The target was a MarR family transcriptional regulator from Streptosporangium: MNEEYSVRAWREVLAKHATTACALERELSDRHRLGMSEFEVLERMVEGGRGKYRVQEIADAVHLSQSACSRLIARLEKAGLVTRRICEDDRRGIFVGVTEDGRERHATALPTHRAVIGEIFGSPDGEGDREGPSGSGKAREYDGHDTDACSRLPAPTALRASS

The starting design was a minibinder of 92 residues: SKYEDLKASFIDKDGKTTSLTLKELKELVEKDPEKFKKEFAGKKMVIYVPNNYNGSYDDEEELYEKMLRFLDLIKKLLKMSPEEAVKEIKKV

Predicted structure:
């Protein structure tokens, strides 16, 4: 195994990540008042199709520690984009769910996110133009597959007023 | 950390929700315990994290226990007779 090649390959990944993250933070913040990780949390929750998640599940999906993820979720909740609650049917812990405002913010920001990704990773050769996540993002609206009423509750009105 | 504004949401079969804070619960049960039972019995409940909670790990267990106590209080009041529920809520 050529160790120099492996280190160089790793450094190319780091550089590309830094470029992408910088562009995502700028464009999402400027246009949608979202951080890159905030968008990723919303997308993973919407993409998963469930009405509720434990903090640990979200942290794993976005590759954050539980404590870092908890702070990010608290910011999203203050903005009215998610809620945290306990459910009568499942008392094992506190769960996180996306609000209607959170679904709307994700849907509105999705084209911006995909435009940044497409510009940096290329390209008209089709991966950015296929019916993948960017092409089908608006079809990700939660439509009632989860019949658990706890999973479908809206944000408290006070949180909506603050967003 | 202040949790006096805990809010319980009750969901009917159609997914419509009605919410009560602890203060509103006390007022309703003391004033009209029959209406409380009629309106809220049989609905599913969710207790929200208060909007002033910052998500600190140090507070999370205390918050969870208080939310469970609120949920359990409501369930207890719904199982009691109206007269017993009035006596119980006055202790809160």
């Amino acid at each position: 195994m050529n160790e120099e090649y492996s280190v160089r390959a790793w450094r190319e990944v780091l550089a590309k990540h830094a470029t992408t993250a910088c562009a995502l933070e700028r464009e999402l913040s400027d246009r949608h008042r979202l951080g890159m990780s905030e968008f990723e949390v919303l997308e993973r929750m919407v993409e998963g199709g469930r009405g509720k998640y434990r903090v640990q599940e979200i942290a794993d999906a976005v590759h954050l520690s539980q404590s870092a993820c908890s702070r990010l979720i608290a910011r999203l909740e203050k903005a009215g984009l998610v809620t945290r609650r306990i459910c009568e049917d499942d008392r094992r812990g506190i769960f996180v769910g996306v609000t209607e405002d959170g679904r709307e913010r994700h849907a509105t920001a999705l084209p911006t996110h995909r435009a940044v990704i497409g510009e940096i990773f290329g390209s008209p050769d089709g991966e950015g133009d296929r019916e993948g996540p960017s092409g089908s993002g608006k079809a990700r609206e939660y439509d009632g597959h989860d019949t658990d009423a706890c999973s479908r509750l809206p944000a408290p009105t006070a949180l909506r007023a603050s967003s | 950390s202040k949790y006096e504004d805990l809010k319980a949401s009750f969901i009917d079969k159609d997914g419509k929700t009605t919410s009560l804070t602890l203060k509103e619960l006390k007022e309703l049960v003391e004033k009209d315990p029959e209406k409380f039972k009629k309106e809220f019995a049989g609905k599913k409940m969710v207790i929200y994290v208060p909007n002033n909670y910052n998500g600190s790990y140090d507070d999370e267990e205390e918050l969870y226990e208080k939310m469970l106590r609120f949920l359990d209080l409501i369930k207890k009041l719904l199982k009691m007779s109206p007269e017993e529920a009035v006596k119980e809520i006055k202790k809160v």

The site centered on a target strand, T83 to C87, and the loop after it. The binder's third strand ran alongside, with M45, I47 and V49 forming backbone hydrogen bonds to target E88, I86 and R84, respectively. The binder's third helix covered target I86 and I94, while binder K44 and D72 formed salt bridges with target D89 and R91. All structures and binding outcomes described here were computed by a model rather than measured.

The first step combined I11E and I47P in the binder. I11 had touched target A149, and I47 had paired with and packed against target I86. The result was a predicted loss, with no reliable bound structure. Proline lacks the amide hydrogen used in strand pairing, and glutamate put a charge at a nonpolar contact, so either could have been responsible.

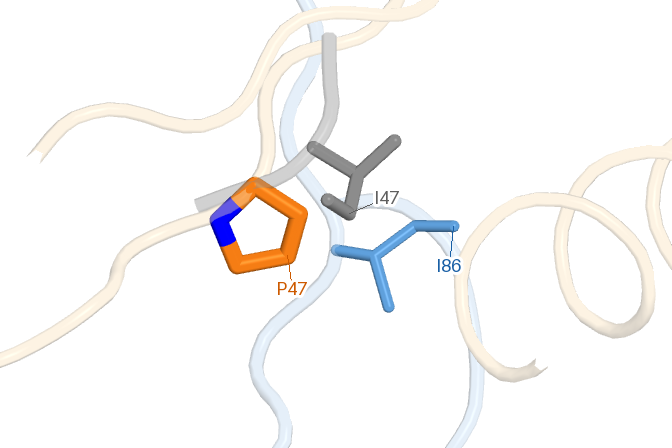
I47P beside target I86, with the old side chain in gray, the new one in orange and the target in blue. Throughout, dashed lines are the polar contacts of just the one model drawn; the description keeps to bonds found in a majority of the models.

The next step, again from the starting design, made I47F alone at the contact with target I86. The calculation disfavored it and could not place the binder with confidence. The aromatic ring may have been too bulky for the space beside I86.

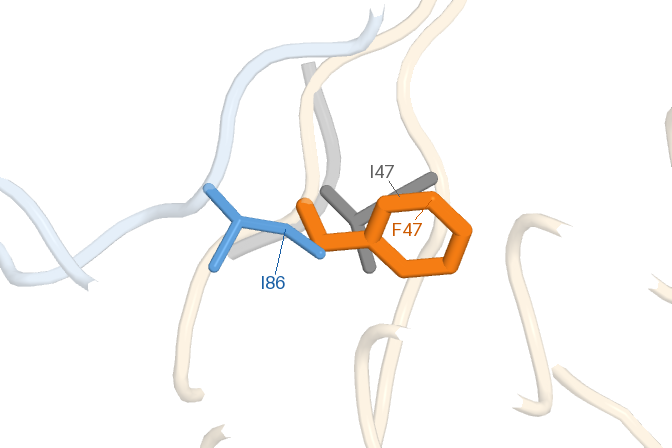
I47F beside target I86.

Y48K replaced a tyrosine that lay against target T83 and R85. This mutation was predicted to weaken binding. No dependable complex emerged, perhaps because lysine removed a flat packing surface and brought a positive charge near R85.

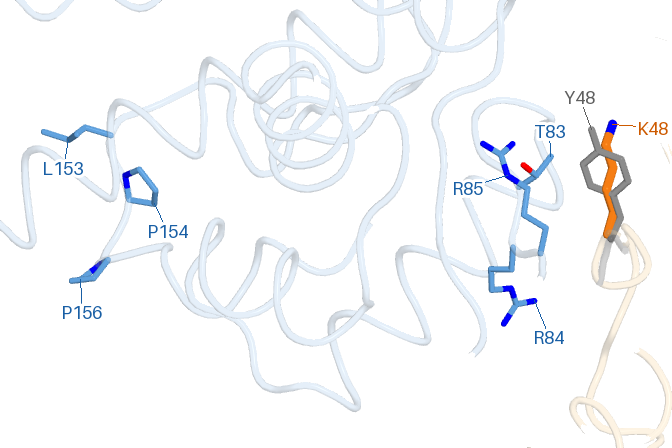
Y48K with target T83, R85, L153 and P156.

Y48W exchanged the same tyrosine, on target T83 and R85, for tryptophan. It brought a large predicted gain and became the best design so far. W48 kept both contacts and reached target L153, P156 and L159, suggesting that the larger ring bridged the strand and a nonpolar stretch near the target's C-terminus. Elsewhere, binder K75 gained a salt bridge with target E88.

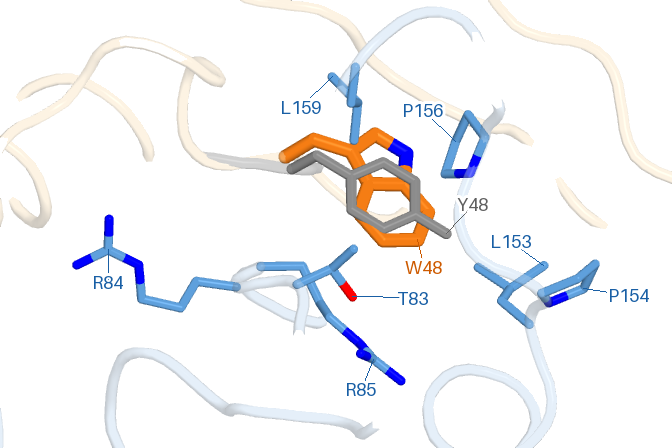
Y48W with target T83, R85, L153, P156 and L159.

With W48 in place, I47V shortened the side chain resting on target I86. The variant was predicted to bind worse. Valine preserved the pairing and packing, but binder K75 lost its salt bridge to target E88. Together with I47F, this suggested that the position was closely fitted to isoleucine.

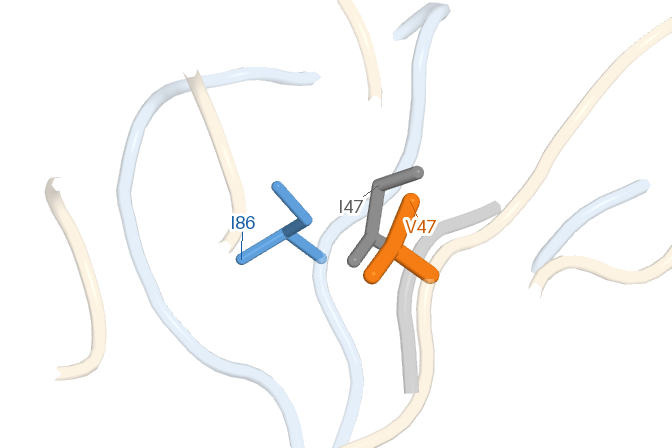
I47V beside target I86.

E60Q and M67I altered the third helix, where E60 had hydrogen bonded to target S70 and touched I94, and M67 had lain against target R85 and I86. By the model, this variant was far less likely to bind, and its placement was uncertain. A branched isoleucine may have fitted poorly where flexible methionine had been, although the two effects were not separated.

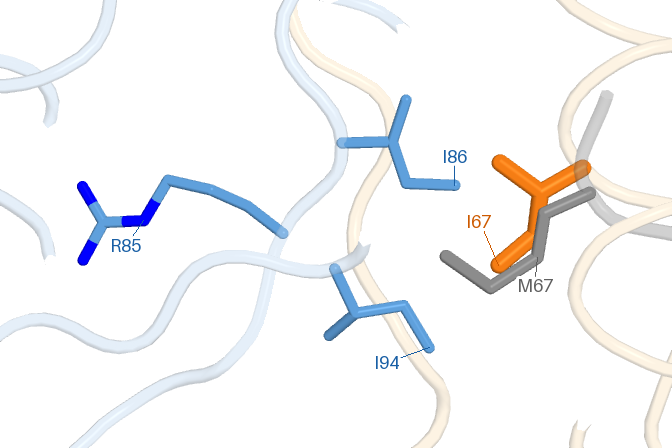
M67I with target R85, I86 and I94.

K43S changed a loop residue that only grazed target E88. Predicted binding was about the same, and the mutation was not kept. Serine made similarly little contact, consistent with a position at the margin of the interface.

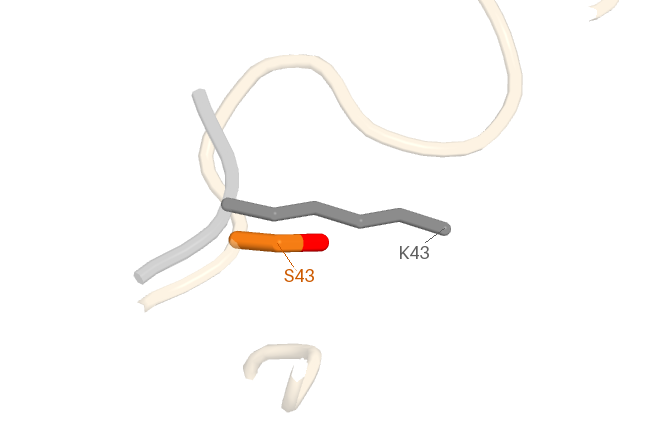
K43S, with no target residue near enough to draw.

M45N and V49E both fell in the pairing strand. M45 had bonded to and packed against target E88, while V49 had paired with target R84 and touched I94. A large predicted loss followed, leaving no trustworthy bound structure. Both replacements were polar and less inclined to form strands, so either might have disturbed the packing or pairing.

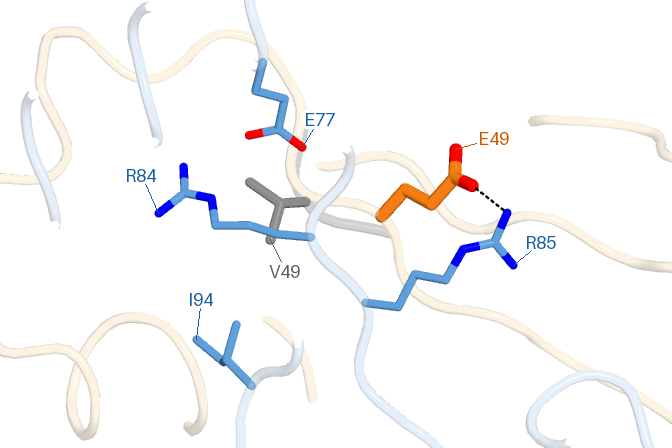
V49E with target E77, R84, R85 and I94.

Y53S removed a loop tyrosine that leaned on target R84 and hydrogen bonded to it through the backbone. The calculation showed no clear preference, and tyrosine stayed. The binder shifted, leaving S53 just brushing target K78, while the backbone of binder Y57 bonded to R84, which may have offset the lost contacts.

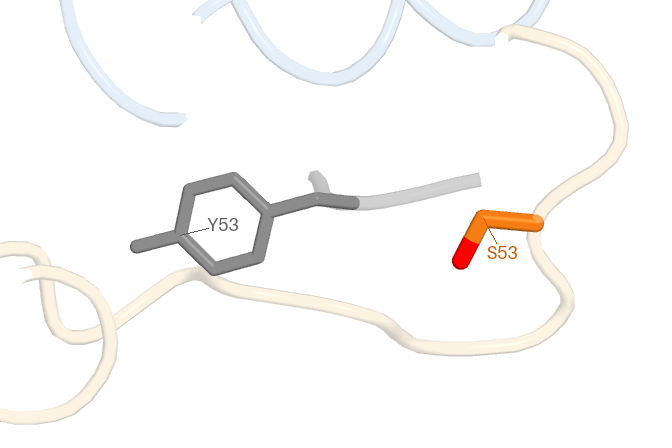
Y53S, with the old binder superimposed on the new pose and no target residue near enough to draw.

I11V and E60H were then made together. I11 had touched target A149 and L153, and E60 had contacted target S70 and I94. The pair was predicted to strengthen binding and joined W48 in the best design so far. V11 retained only A149, whereas H60 lay against target V55, Q66 and I94. Binder V49 and N51 gained target E77 and G80, although W48 lost target T83, L153 and L159. Broader packing by the histidine ring may have helped, but neither mutation was tested alone.

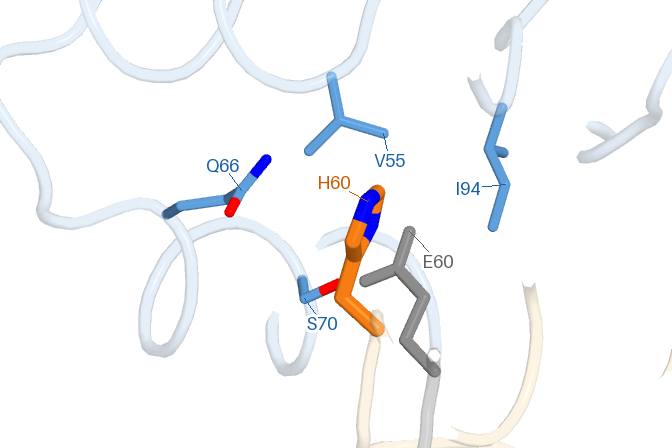
E60H with target V55, Q66, S70 and I94.

The following step paired V46R with Y53P. V46 had nestled against target R85, C150 and L153, and the backbone of Y53 had by then bonded to target K78. The calculation strongly disfavored the pair. R46 touched target C87 and R85, bringing two positive charges together, while P53 lost the hydrogen bond and binder V11 left target A149. Repulsion and lost nonpolar packing were plausible causes, though proline may have contributed.

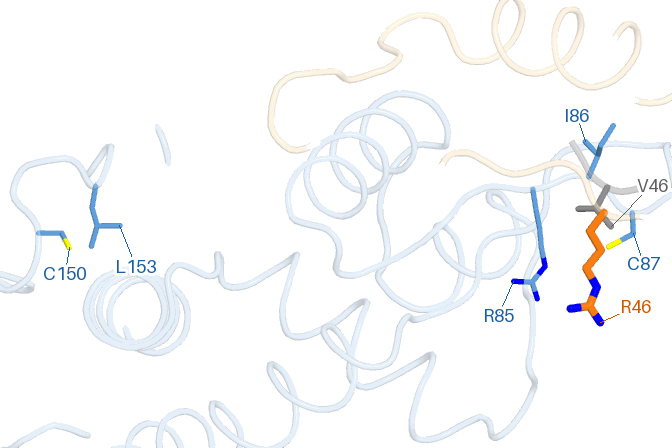
V46R with target R85, C87, C150 and L153.

L63Y and Y64W enlarged neighboring helix residues. L63 had touched target R84 and I94, while Y64 had fitted against target I86 and the R91 to I94 loop, hydrogen bonding to its backbone. The variant was predicted to bind far worse and could not be positioned reliably. One or both larger rings probably crowded this surface.

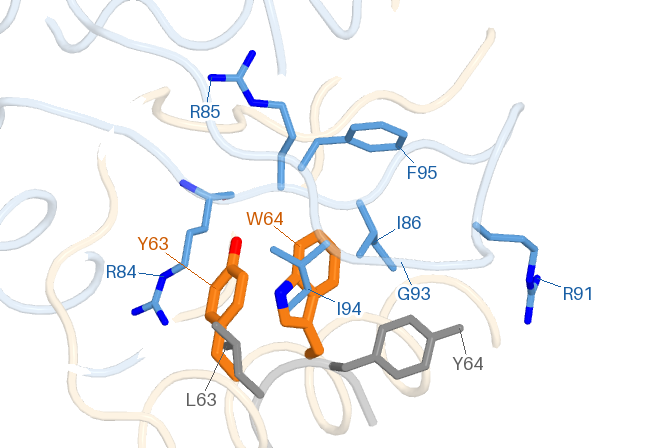
L63Y and Y64W, superimposed on the earlier design's pose, with target R84, I86, R91, G93 and I94.

T17L changed a residue of the second strand that lightly brushed target L153. The predicted loss was large. Leucine packed against target L153 and P154, and binder V49 traded target E77 for R84 and I94, while binder N51 and Y57 lost contacts with target G80 and R84. These exchanges did not clearly explain so large a loss.

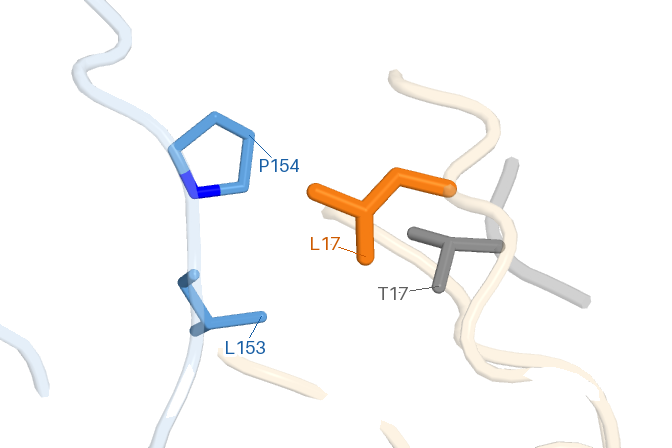
T17L with target L153 and P154.

L28I and V29I lay in the first helix, where neither original residue had consistently touched the target. Predicted binding was essentially unchanged, and the pair was set aside. Neither isoleucine made a lasting contact, which probably explained the lack of effect.

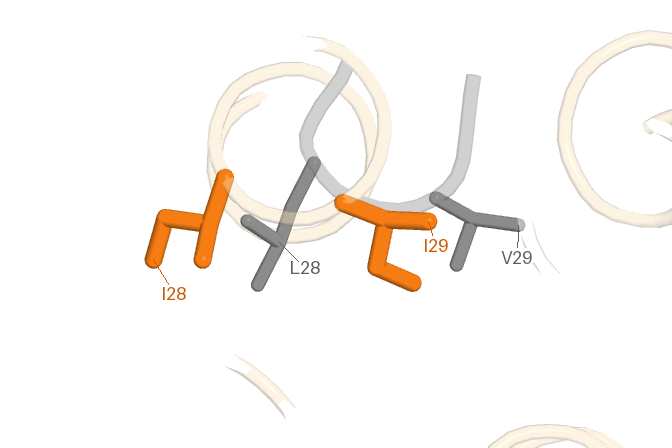
L28I and V29I, with no target residue near enough to draw.

M45I was combined with the reversion H60E. M45 had rested on target E88, and H60 on target V55, Q66 and I94. The model judged binding much less likely. I45 kept its backbone hydrogen bonds but no longer packed against E88, and E60 scarcely reached target S70 and I94. Reduced packing at either position could have accounted for the decline.

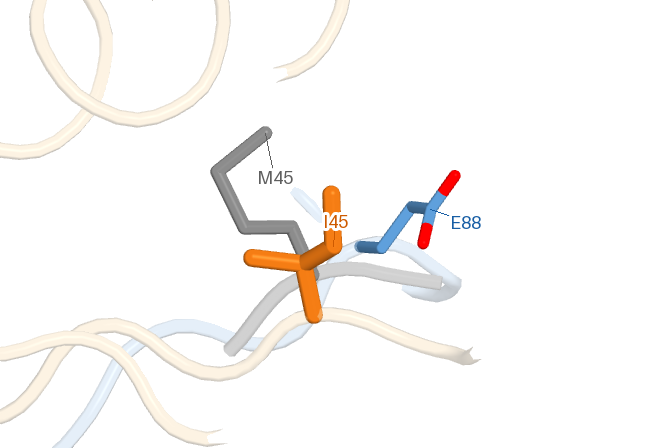
M45I beside target E88.

V29I was tried again, now with P50E in the loop after the pairing strand. Neither original residue had made a persistent target contact. The calculation favored the pair, and both were kept. E50 hydrogen bonded to target T157, and binder N52, D58 and H60 gained contacts with target E77, A74 and S70, respectively. I29 still made no steady contact, so the loop change seemed the likelier cause, although it was never tested alone.

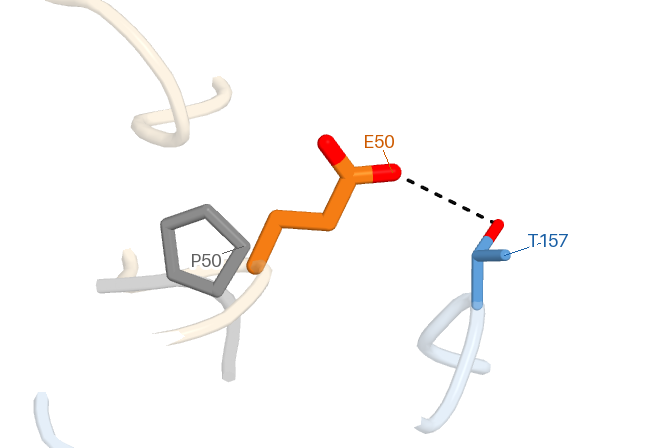
P50E beside target T157.

The best design overall carried I11V, V29I, Y48W, P50E and E60H, and was predicted to bind far better than the starting design: SKYEDLKASFVDKDGKTTSLTLKELKELIEKDPEKFKKEFAGKKMVIWVENNYNGSYDDHEELYEKMLRFLDLIKKLLKMSPEEAVKEIKKV

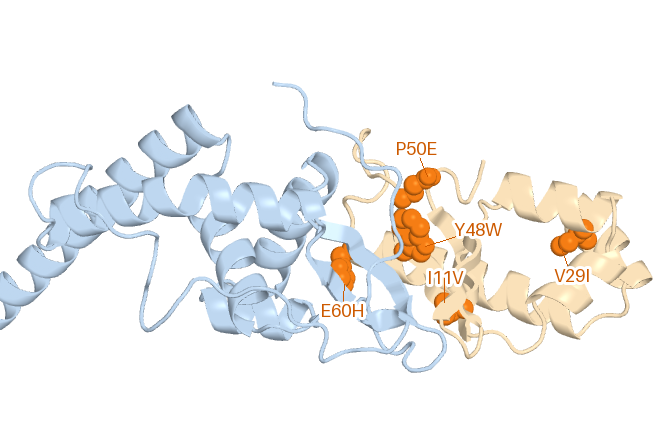
The final complex, with the target in pale blue, the binder in pale orange and side chains that differ from the start as orange spheres.

The predictions favored a binder that paired a strand with target R84 to E88 and covered target I86 and I94 with a helix. The strand did best with nonpolar M45, V46 and V49, isoleucine at 47 and, most clearly, a large aromatic tryptophan at 48 against target R85. In the helix, L63, Y64, M67, L68 and L71 supplied nonpolar packing, and histidine at 60 accompanied better predictions than glutamate, though only in paired mutations. Around the edge, binder K44, D72 and K75 met opposite charges on target D89, R91 and E88, and binder E50 offered target T157 a hydrogen bond.

The predictions disfavored phenylalanine or valine at binder position 47, lysine at 48 and leucine at 17. They also went against paired mutations that put proline or charge into the pairing strand, or added bulk at 63 and 64.